Designing a minibinder for an Actinomycetes transglutaminase superfamily protein

The starting design is a 69-residue helical minibinder that meets its target through its third and fourth helices and the loop between them. The target is a transglutaminase superfamily protein from Actinomycetes, or possibly one domain of it.

Starting design: MSESEFVRFVKKEVKEYLGVDLNEEEEELIKNYSDEQRKKLRKFIKAAKKADKAEAKALIRVFIKSLAN

Target: MNLFRVAVLVLRCRTRSTEELFGQAAATPVARRTPAQPAATSVRRARAVQRLLCGFHNPLRENAVVALALRATGHPADLVVGCEPVPISGGRRLFSWLEVAGRTEGTTLPAPAFYPELWRFPAS

Backbone model:
């Protein structure tokens, strides 16, 4: 998927609710193609485009869009949801990340070790 | 717990804590859950009751449908 197609995807997702984005992630299969780029590169590209066009988002939504972009390029990206283990000031936040071929993407933290997994939206 | 009791429990919990009214399709999915699927849904609901309600509300229907597949 070229940069233009990533931008189109990002803009289409901008107006969707969190429920709609996750519903799309649950329903979207991996495209039948060989990825042209490594998964880490595709993640960085989708993030950069997202932040340029839409500014910063919460990680929950941002990683749902990244999962869609990766699947469109042929990467079998699982979208994983976890919860903060301890509330800081009023509640536990939900957090998301990606797993592609057993590698964690979409976060600088070791998310599986810090955030208990609640659910996974597999690439299938 | 029986399938009917489980469905009633889930309906009550998601309505009371998340403000979500499950539809008949969602209820039928839950009724047909395996024991493993029921365990996963209970785990999610337990965590959701302690999580940000808006975020949990946004995900509960998607989770129920995704879990069924």
């Amino acid at each position: 998927m070229n940069l233009f197609r990533v931008a189109v995807l990002v803009l289409r997702c901008r107006t969707r609710s969190t429920e709609e984005l996750f519903g799309q992630a649950a329903a979207t299969p991996v495209a039948r193609r060989t990825p042209a780029q490594p998964a880490a590169t595709s993640v960085r590209r989708a993030r950069a485009v997202q932040r340029l066009l839409c500014g910063f988002h919460n990680p929950l939504r941002e990683n749902a869009v990244v999962a869609l972009a990766l699947r469109a390029t042929g990467h079998p990206a699982d979208l994983v949801v976890g919860c903060e283990p301890v509330p800081i000031s009023g509640g536990r936040r939900l957090f998301s990340w990606l797993e592609v071929a057993g590698r964690t993407e979409g976060t600088t933290l070791p998310a599986p070790a810090f955030y208990p997994e609640l659910w996974r939206f597999p690439a299938s | 717990m029986s399938e009917s009791e489980f469905v009633r429990f889930v309906k009550k919990e998601v309505k009371e804590y998340l403000g979500v009214d499950l539809n008949e399709e969602e209820e039928e999915l839950i009724k047909n859950y395996s024991d493993e699927q029921r365990k996963k849904l209970r785990k999610f609901i337990k965590a959701a009751k302690k999580a940000d309600k808006a975020e949990a509300k946004a995900l509960i229907r998607v989770f129920i449908k995704s879990l069924a597949n």

The binder's fourth helix lies across a largely hydrophobic surface that includes target F22, L60, L94, W119 and F121. Its third helix rests against target L118 and W119, and the connecting loop forms backbone hydrogen bonds with target R92. All structures and binding outcomes here come from a prediction model, and none is measured. Each mutant is built on the current lead, the best design so far, and compared with it.

1. Q: Binder D52, in the connecting loop, makes a backbone-to-backbone hydrogen bond with target R92. What does D52N do? A: It is favored by the calculation and becomes the current lead. N52 keeps that bond and adds one to the backbone of target G90, while binder E55 now packs against target R93. The loop may fit better overall, though no single contact can be credited.

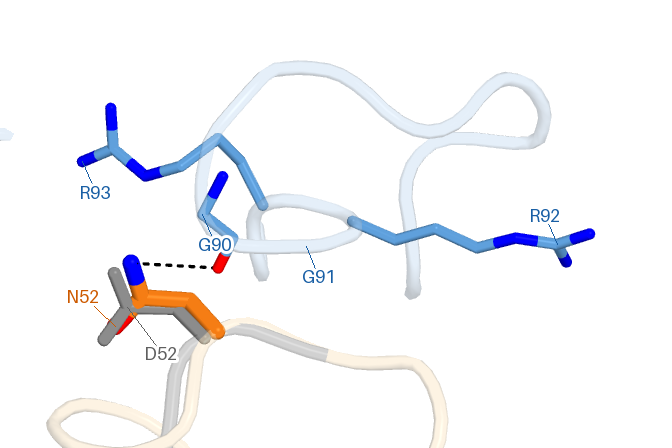
D52N beside target G90, G91, R92 and R93, with the old side chain gray, the new one orange and the target's residues blue. Here and below, any dashes link polar atoms that lie close in one sampled model; the description keeps to bonds found in a majority of the models.

2. Q: On the fourth helix, binder V62 sits against target E19, F22, G23 and F121. How does V62F fare? A: It is expected to be a much weaker binder and is dropped. The model cannot place this mutant on the target with confidence, so there are no contacts to read. Valine lies close against a target helix here, and an aromatic ring probably has no room.

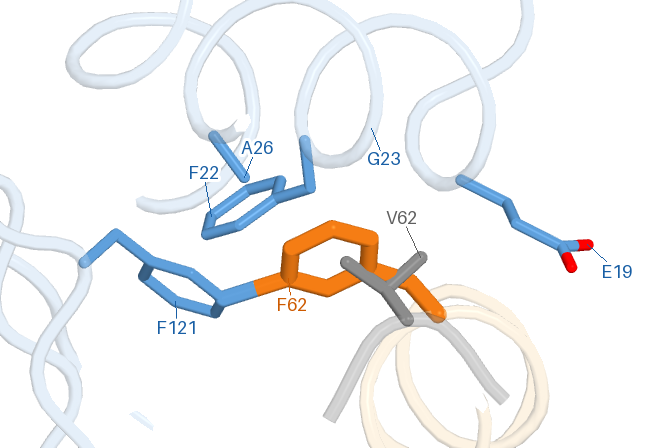
V62F with target E19, F22, G23, A26 and F121.

3. Q: Binder L59, a turn earlier, touches target F22, L60 and V81. What follows from L59V? A: The mutant is inferior by the score, so leucine stays. V59 reaches only target F22. The shorter side chain likely leaves part of this hydrophobic hollow unfilled.

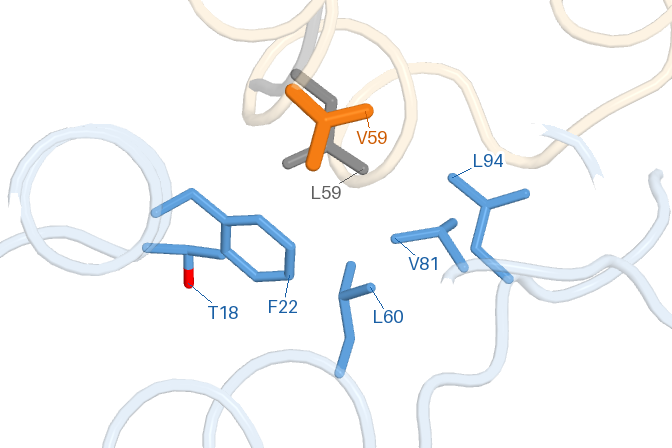
L59V among target T18, F22, L60, V81 and L94.

4. Q: On the third helix, binder F44 rests on target L118. What is the effect of F44L? A: It is predicted to be beneficial and joins D52N in the current lead. L44 touches both target L118 and W119, while binder R61 gains contact with target E19 and binder F63 with target F121. A smaller, more flexible hydrophobic group may let both helices settle against the target.

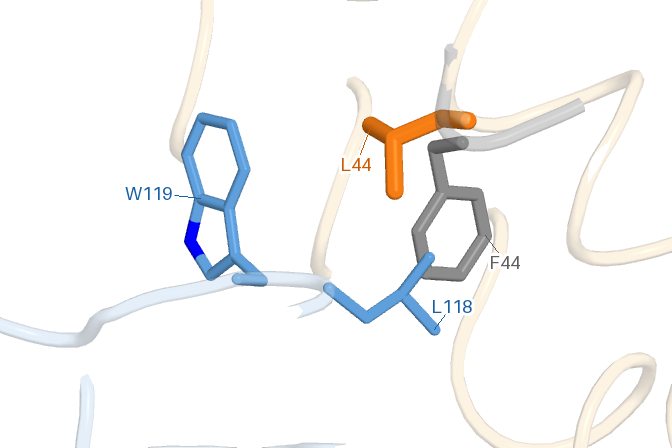
F44L next to target L118 and W119.

5. Q: Binder A51, in the loop, only brushes target G90, G91, R92 and L94. What happens with A51G? A: The calculation strongly disfavors it, and alanine is kept. G51 merely grazes target R92, binder N52 loses its bond to target G90, and binder E55 stops packing on target R93. Glycine allows the backbone more freedom, so it may unsettle the loop at a position that makes little contact itself.

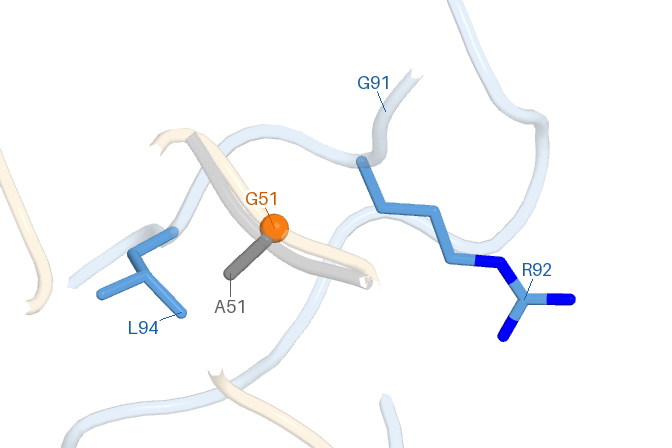
A51G near target G91, R92 and L94.

6. Q: In the current lead, binder K40 on the third helix has no consistent contact with the target. How does K40R compare? A: It is predicted to be neutral and is not adopted. R40 lies against target W119, but binder S66 loses its hydrogen bond to that tryptophan. The gain and the loss may offset each other.

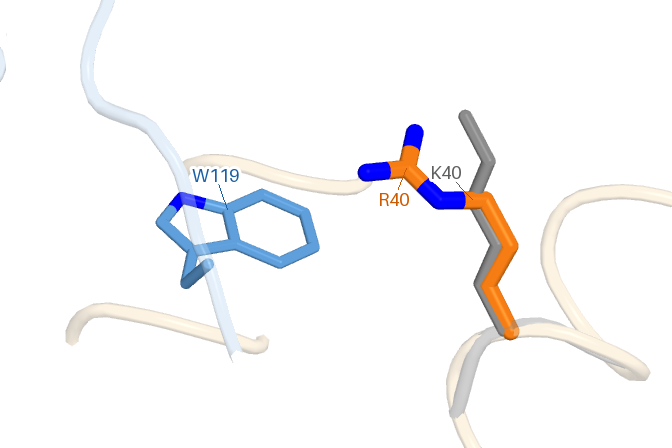
K40R alongside target W119.

7. Q: On the fourth helix, binder A58 touches target T18, and binder F63 lies on target W119 and F121. What comes of A58M/F63V? A: This mutant is superior by the score, and both mutations enter the current lead. M58 spans target T18, E19, F22 and L60, while V63 retains both aromatic partners. Binder L59 shifts from target F22 and L60 toward V81 and L94. Binder K40 now meets target W119, and binder V62 leaves target G23. Added bulk at one position and less at the other may seat the helix better, but their contributions cannot be separated.

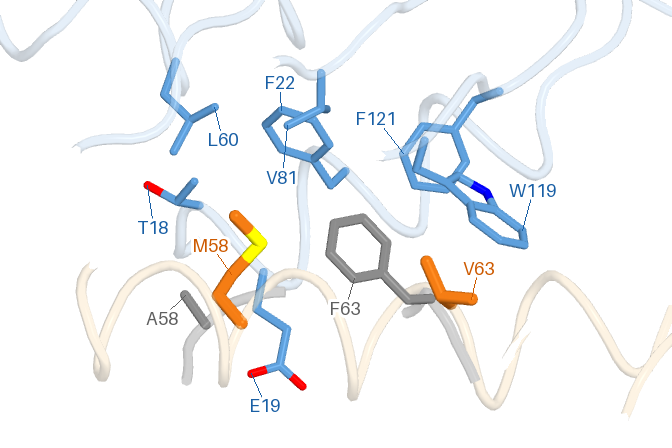
A58M/F63V with target T18, E19, F22, L60, V81, W119 and F121.

8. Q: Binder L59 now contacts target V81, L94, L118, W119 and F121, and binder V63 contacts the last two. What does L59F/V63I do? A: A much weaker binder is expected, and neither mutation is kept. F59 touches target F22, L60, V81 and L94, and I63 holds only W119. Binder K40 and L44 both lose target W119, and binder M58 loses target E19. Enlarging both side chains probably pushes the helix out of position, though either mutation could be chiefly responsible.

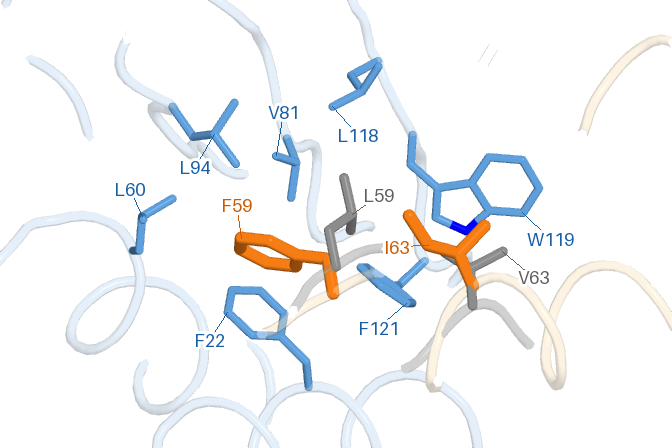
L59F/V63I with target F22, L60, V81, L94, L118, W119 and F121.

9. Q: Binder L44 packs against target L118 and W119. How does L44F, which restores the starting residue, fare in this setting? A: It is disfavored by the calculation, so L44 remains. F44 touches the same residues, but binder L59 slips from target V81 and L118 toward F22. In line with mutant 4, the ring seems to affect how the neighboring helix sits.

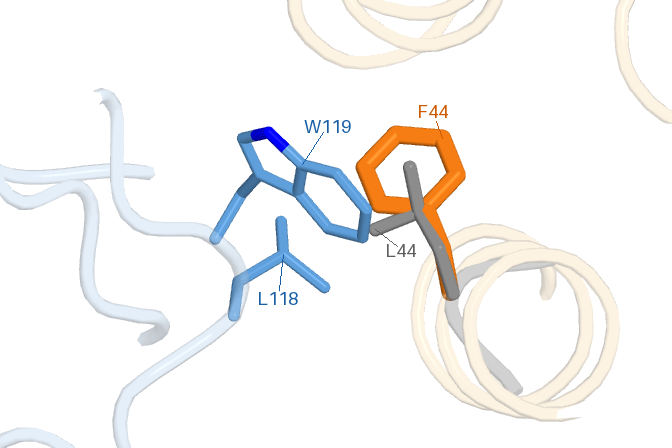
L44F against target L118 and W119.

10. Q: Binder K40 now leans on target W119. What does K40R do in this lead? A: The score is about level, and lysine is retained. R40 makes the same contact. Both residues have long, positively charged side chains that can lie along an aromatic ring, which probably makes them interchangeable here.

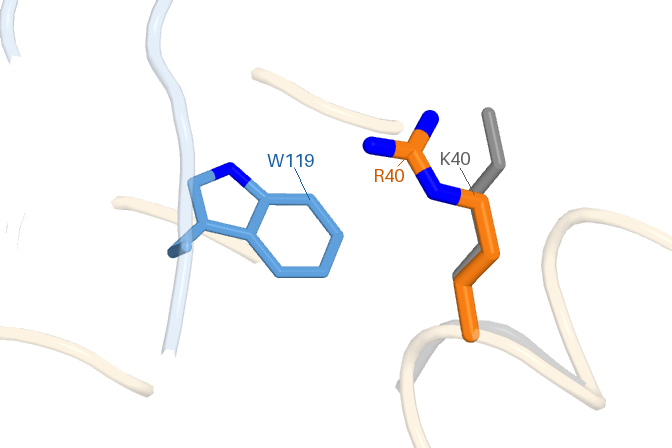
K40R beside target W119.

11. Q: Binder V63 sits on target W119 and F121. What is the result of V63E? A: It is predicted to be deleterious and is set aside. E63 keeps both contacts and hydrogen-bonds to target W119. Other contacts rearrange, with binder L44 losing target L118 and binder N52 losing its bond to target G90. The new hydrogen bond probably cannot repay the cost of taking a carboxylate out of water and placing it against aromatic rings.

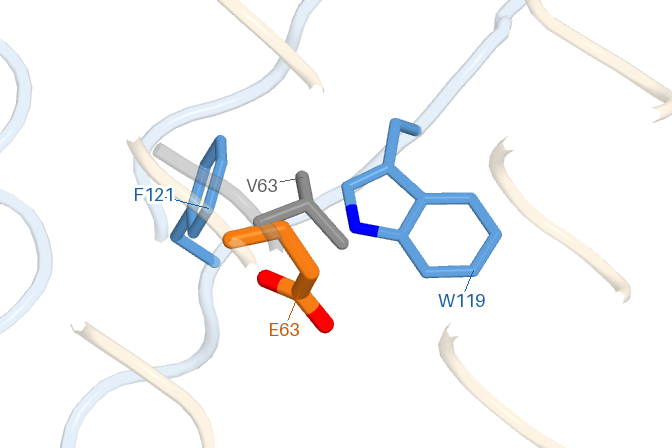
V63E at target W119 and F121.

12. Q: Binder A51 now lightly touches target C83, G91, R92 and L94. How does A51V compare? A: The calculation has no real preference, and alanine stays. V51 packs on target L94, while binder E55 loses contact with target L60. Together with mutant 5, this suggests that the loop benefits from having a side chain here but gains little from a larger one.

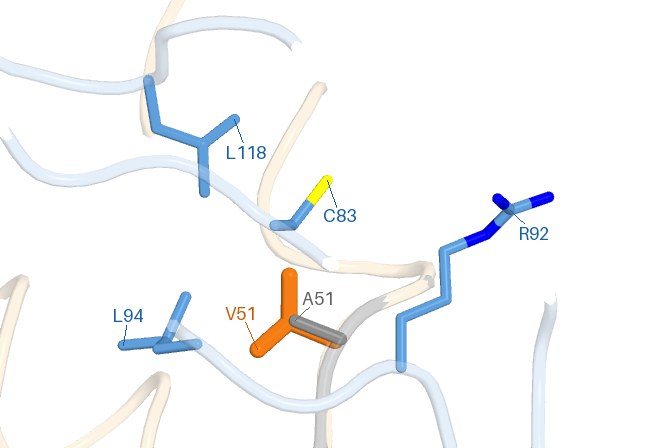
A51V near target C83, R92, L94 and L118.

13. Q: Binder E55, early in the fourth helix, forms a salt bridge with target R93, hydrogen-bonds to the backbone of target L94, and packs on L60, R93 and L94. What does E55Q do? A: Binding is expected to be about as strong, and the lead is unchanged. Q55 gives up target R93 but keeps the bond to the L94 backbone and the packing on both leucines. The salt bridge apparently adds little, perhaps because water competes for the charges.

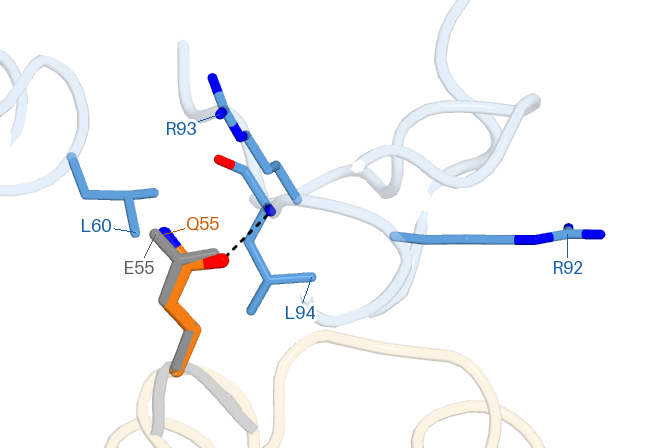
E55Q with target L60, R92, R93 and L94.

14. Q: Binder K39, on the third helix, makes no lasting contact with the target, and binder A51 skims target C83, G91, R92 and L94. What happens with K39E/A51V? A: The pair is predicted to be neutral and is not carried forward. E39 also stays clear of the target, and V51 again meets target L94. Since A51V alone is neutral, the charge reversal appears to matter little.

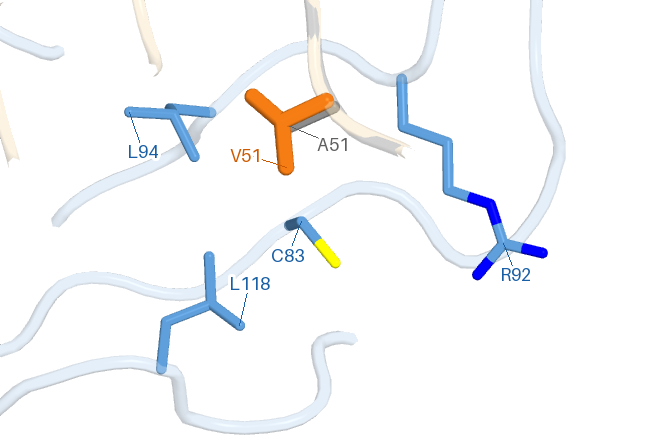
The A51V mutation of this pair, near target C83, R92, L94 and L118.

15. Q: Binder N52 hydrogen-bonds to the backbones of target G90 and R92 and packs against R93. How does N52E fare? A: It is neither superior nor inferior by the score, so N52 remains. E52 keeps only the backbone bond to target R92. Neither the G90 bond nor an uncharged side chain therefore seems essential, and the contacts do not fully explain the gain in mutant 1.

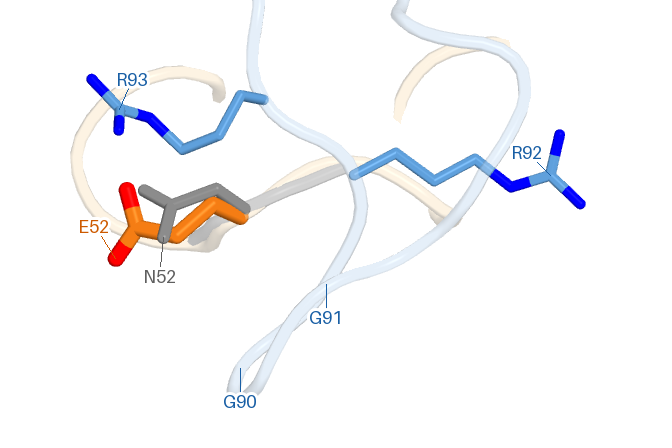
N52E beside target G90, G91, R92 and R93.

16. Q: Binder K65, on the fourth helix, has no regular partner on the target. What is the effect of K65A? A: Predicted binding is essentially unchanged, and the mutation is not adopted. A65 has no steady contact either. The position probably faces solvent, where either residue suits a helix.

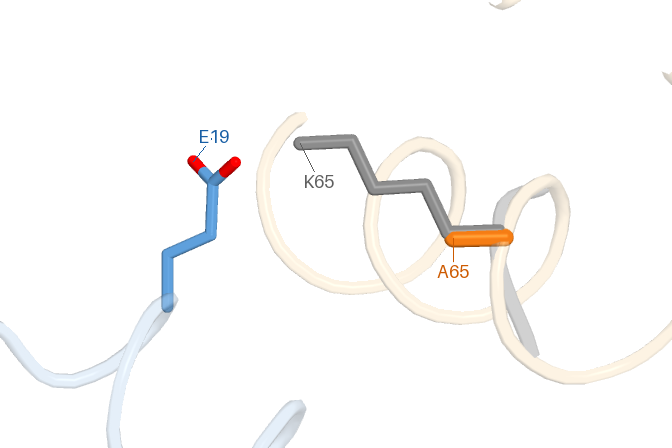
K65A shown with target E19.

17. Q: Binder K50, in the loop, packs on target R92 and shares a backbone hydrogen bond with it, bringing like charges close together. What follows from K50G? A: It is neither favored nor disfavored by the calculation, and K50 stays. G50 keeps the backbone bond, and binder A47 and K49 also make backbone hydrogen bonds to target R92, while binder S66 loses target F121. Relief of repulsion and the new bonds may balance the lost packing.

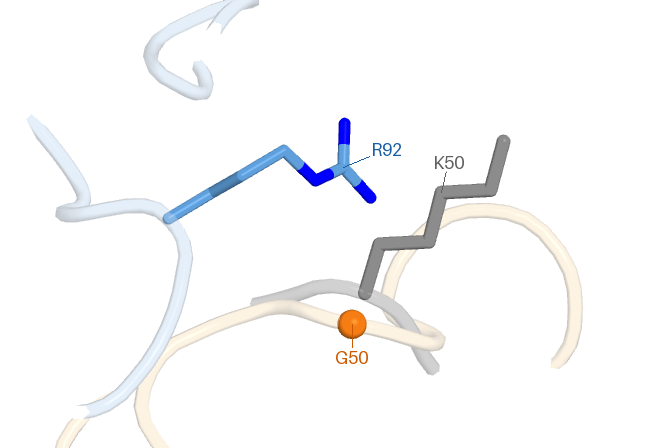
K50G next to target R92.

The best design overall is mutant 7, which carries F44L/D52N/A58M/F63V. It is far superior to the starting design by the score, and its interface is predicted with confidence.

Final design: MSESEFVRFVKKEVKEYLGVDLNEEEEELIKNYSDEQRKKLRKLIKAAKKANKAEAKMLIRVVIKSLAN

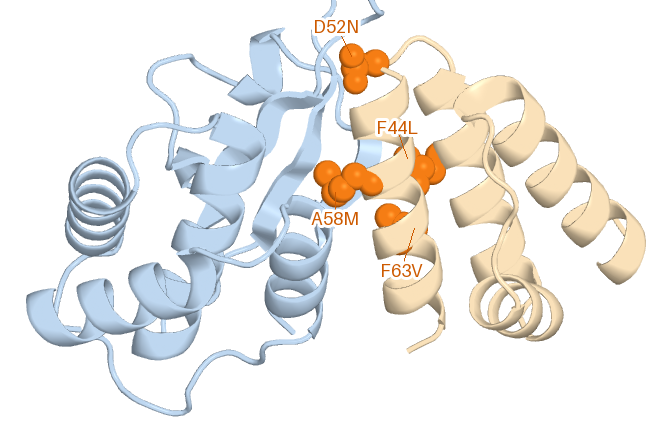
The whole final complex, with the target pale blue, the binder pale orange and the side chains that differ from the start as orange spheres.

What does this target want from a binder? Above all, the predictions favor well-sized, nonaromatic hydrophobic side chains. Binder L59 is central, reaching target V81, L94, L118, W119 and F121. Compact valines suit binder position 62, against target E19, F22 and F121, and position 63, against target W119 and F121. Methionine at binder 58, favored together with V63, covers target T18, E19, F22 and L60. Leucine is preferred to phenylalanine at binder 44, over target L118 and W119. Binder S66 and L67 extend the cover of the target's aromatic residues, and binder R61 forms a salt bridge with target E19, but these positions are untested.

Along the polar edge, the predictions favor a binder loop that pairs with the backbone of target R92, with alanine or valine at binder 51 and asparagine or glutamate at 52. Glutamate and glutamine serve equally at binder 55, where both bond to the backbone of target L94. Binder positions 39, 40, 50 and 65 tolerate the changes tried.

The calculation argues against phenylalanine at binder 62, glycine at 51, shortening L59 to valine, enlarging 59 and 63 together, and placing a negative charge at 63 against the target's aromatic rings.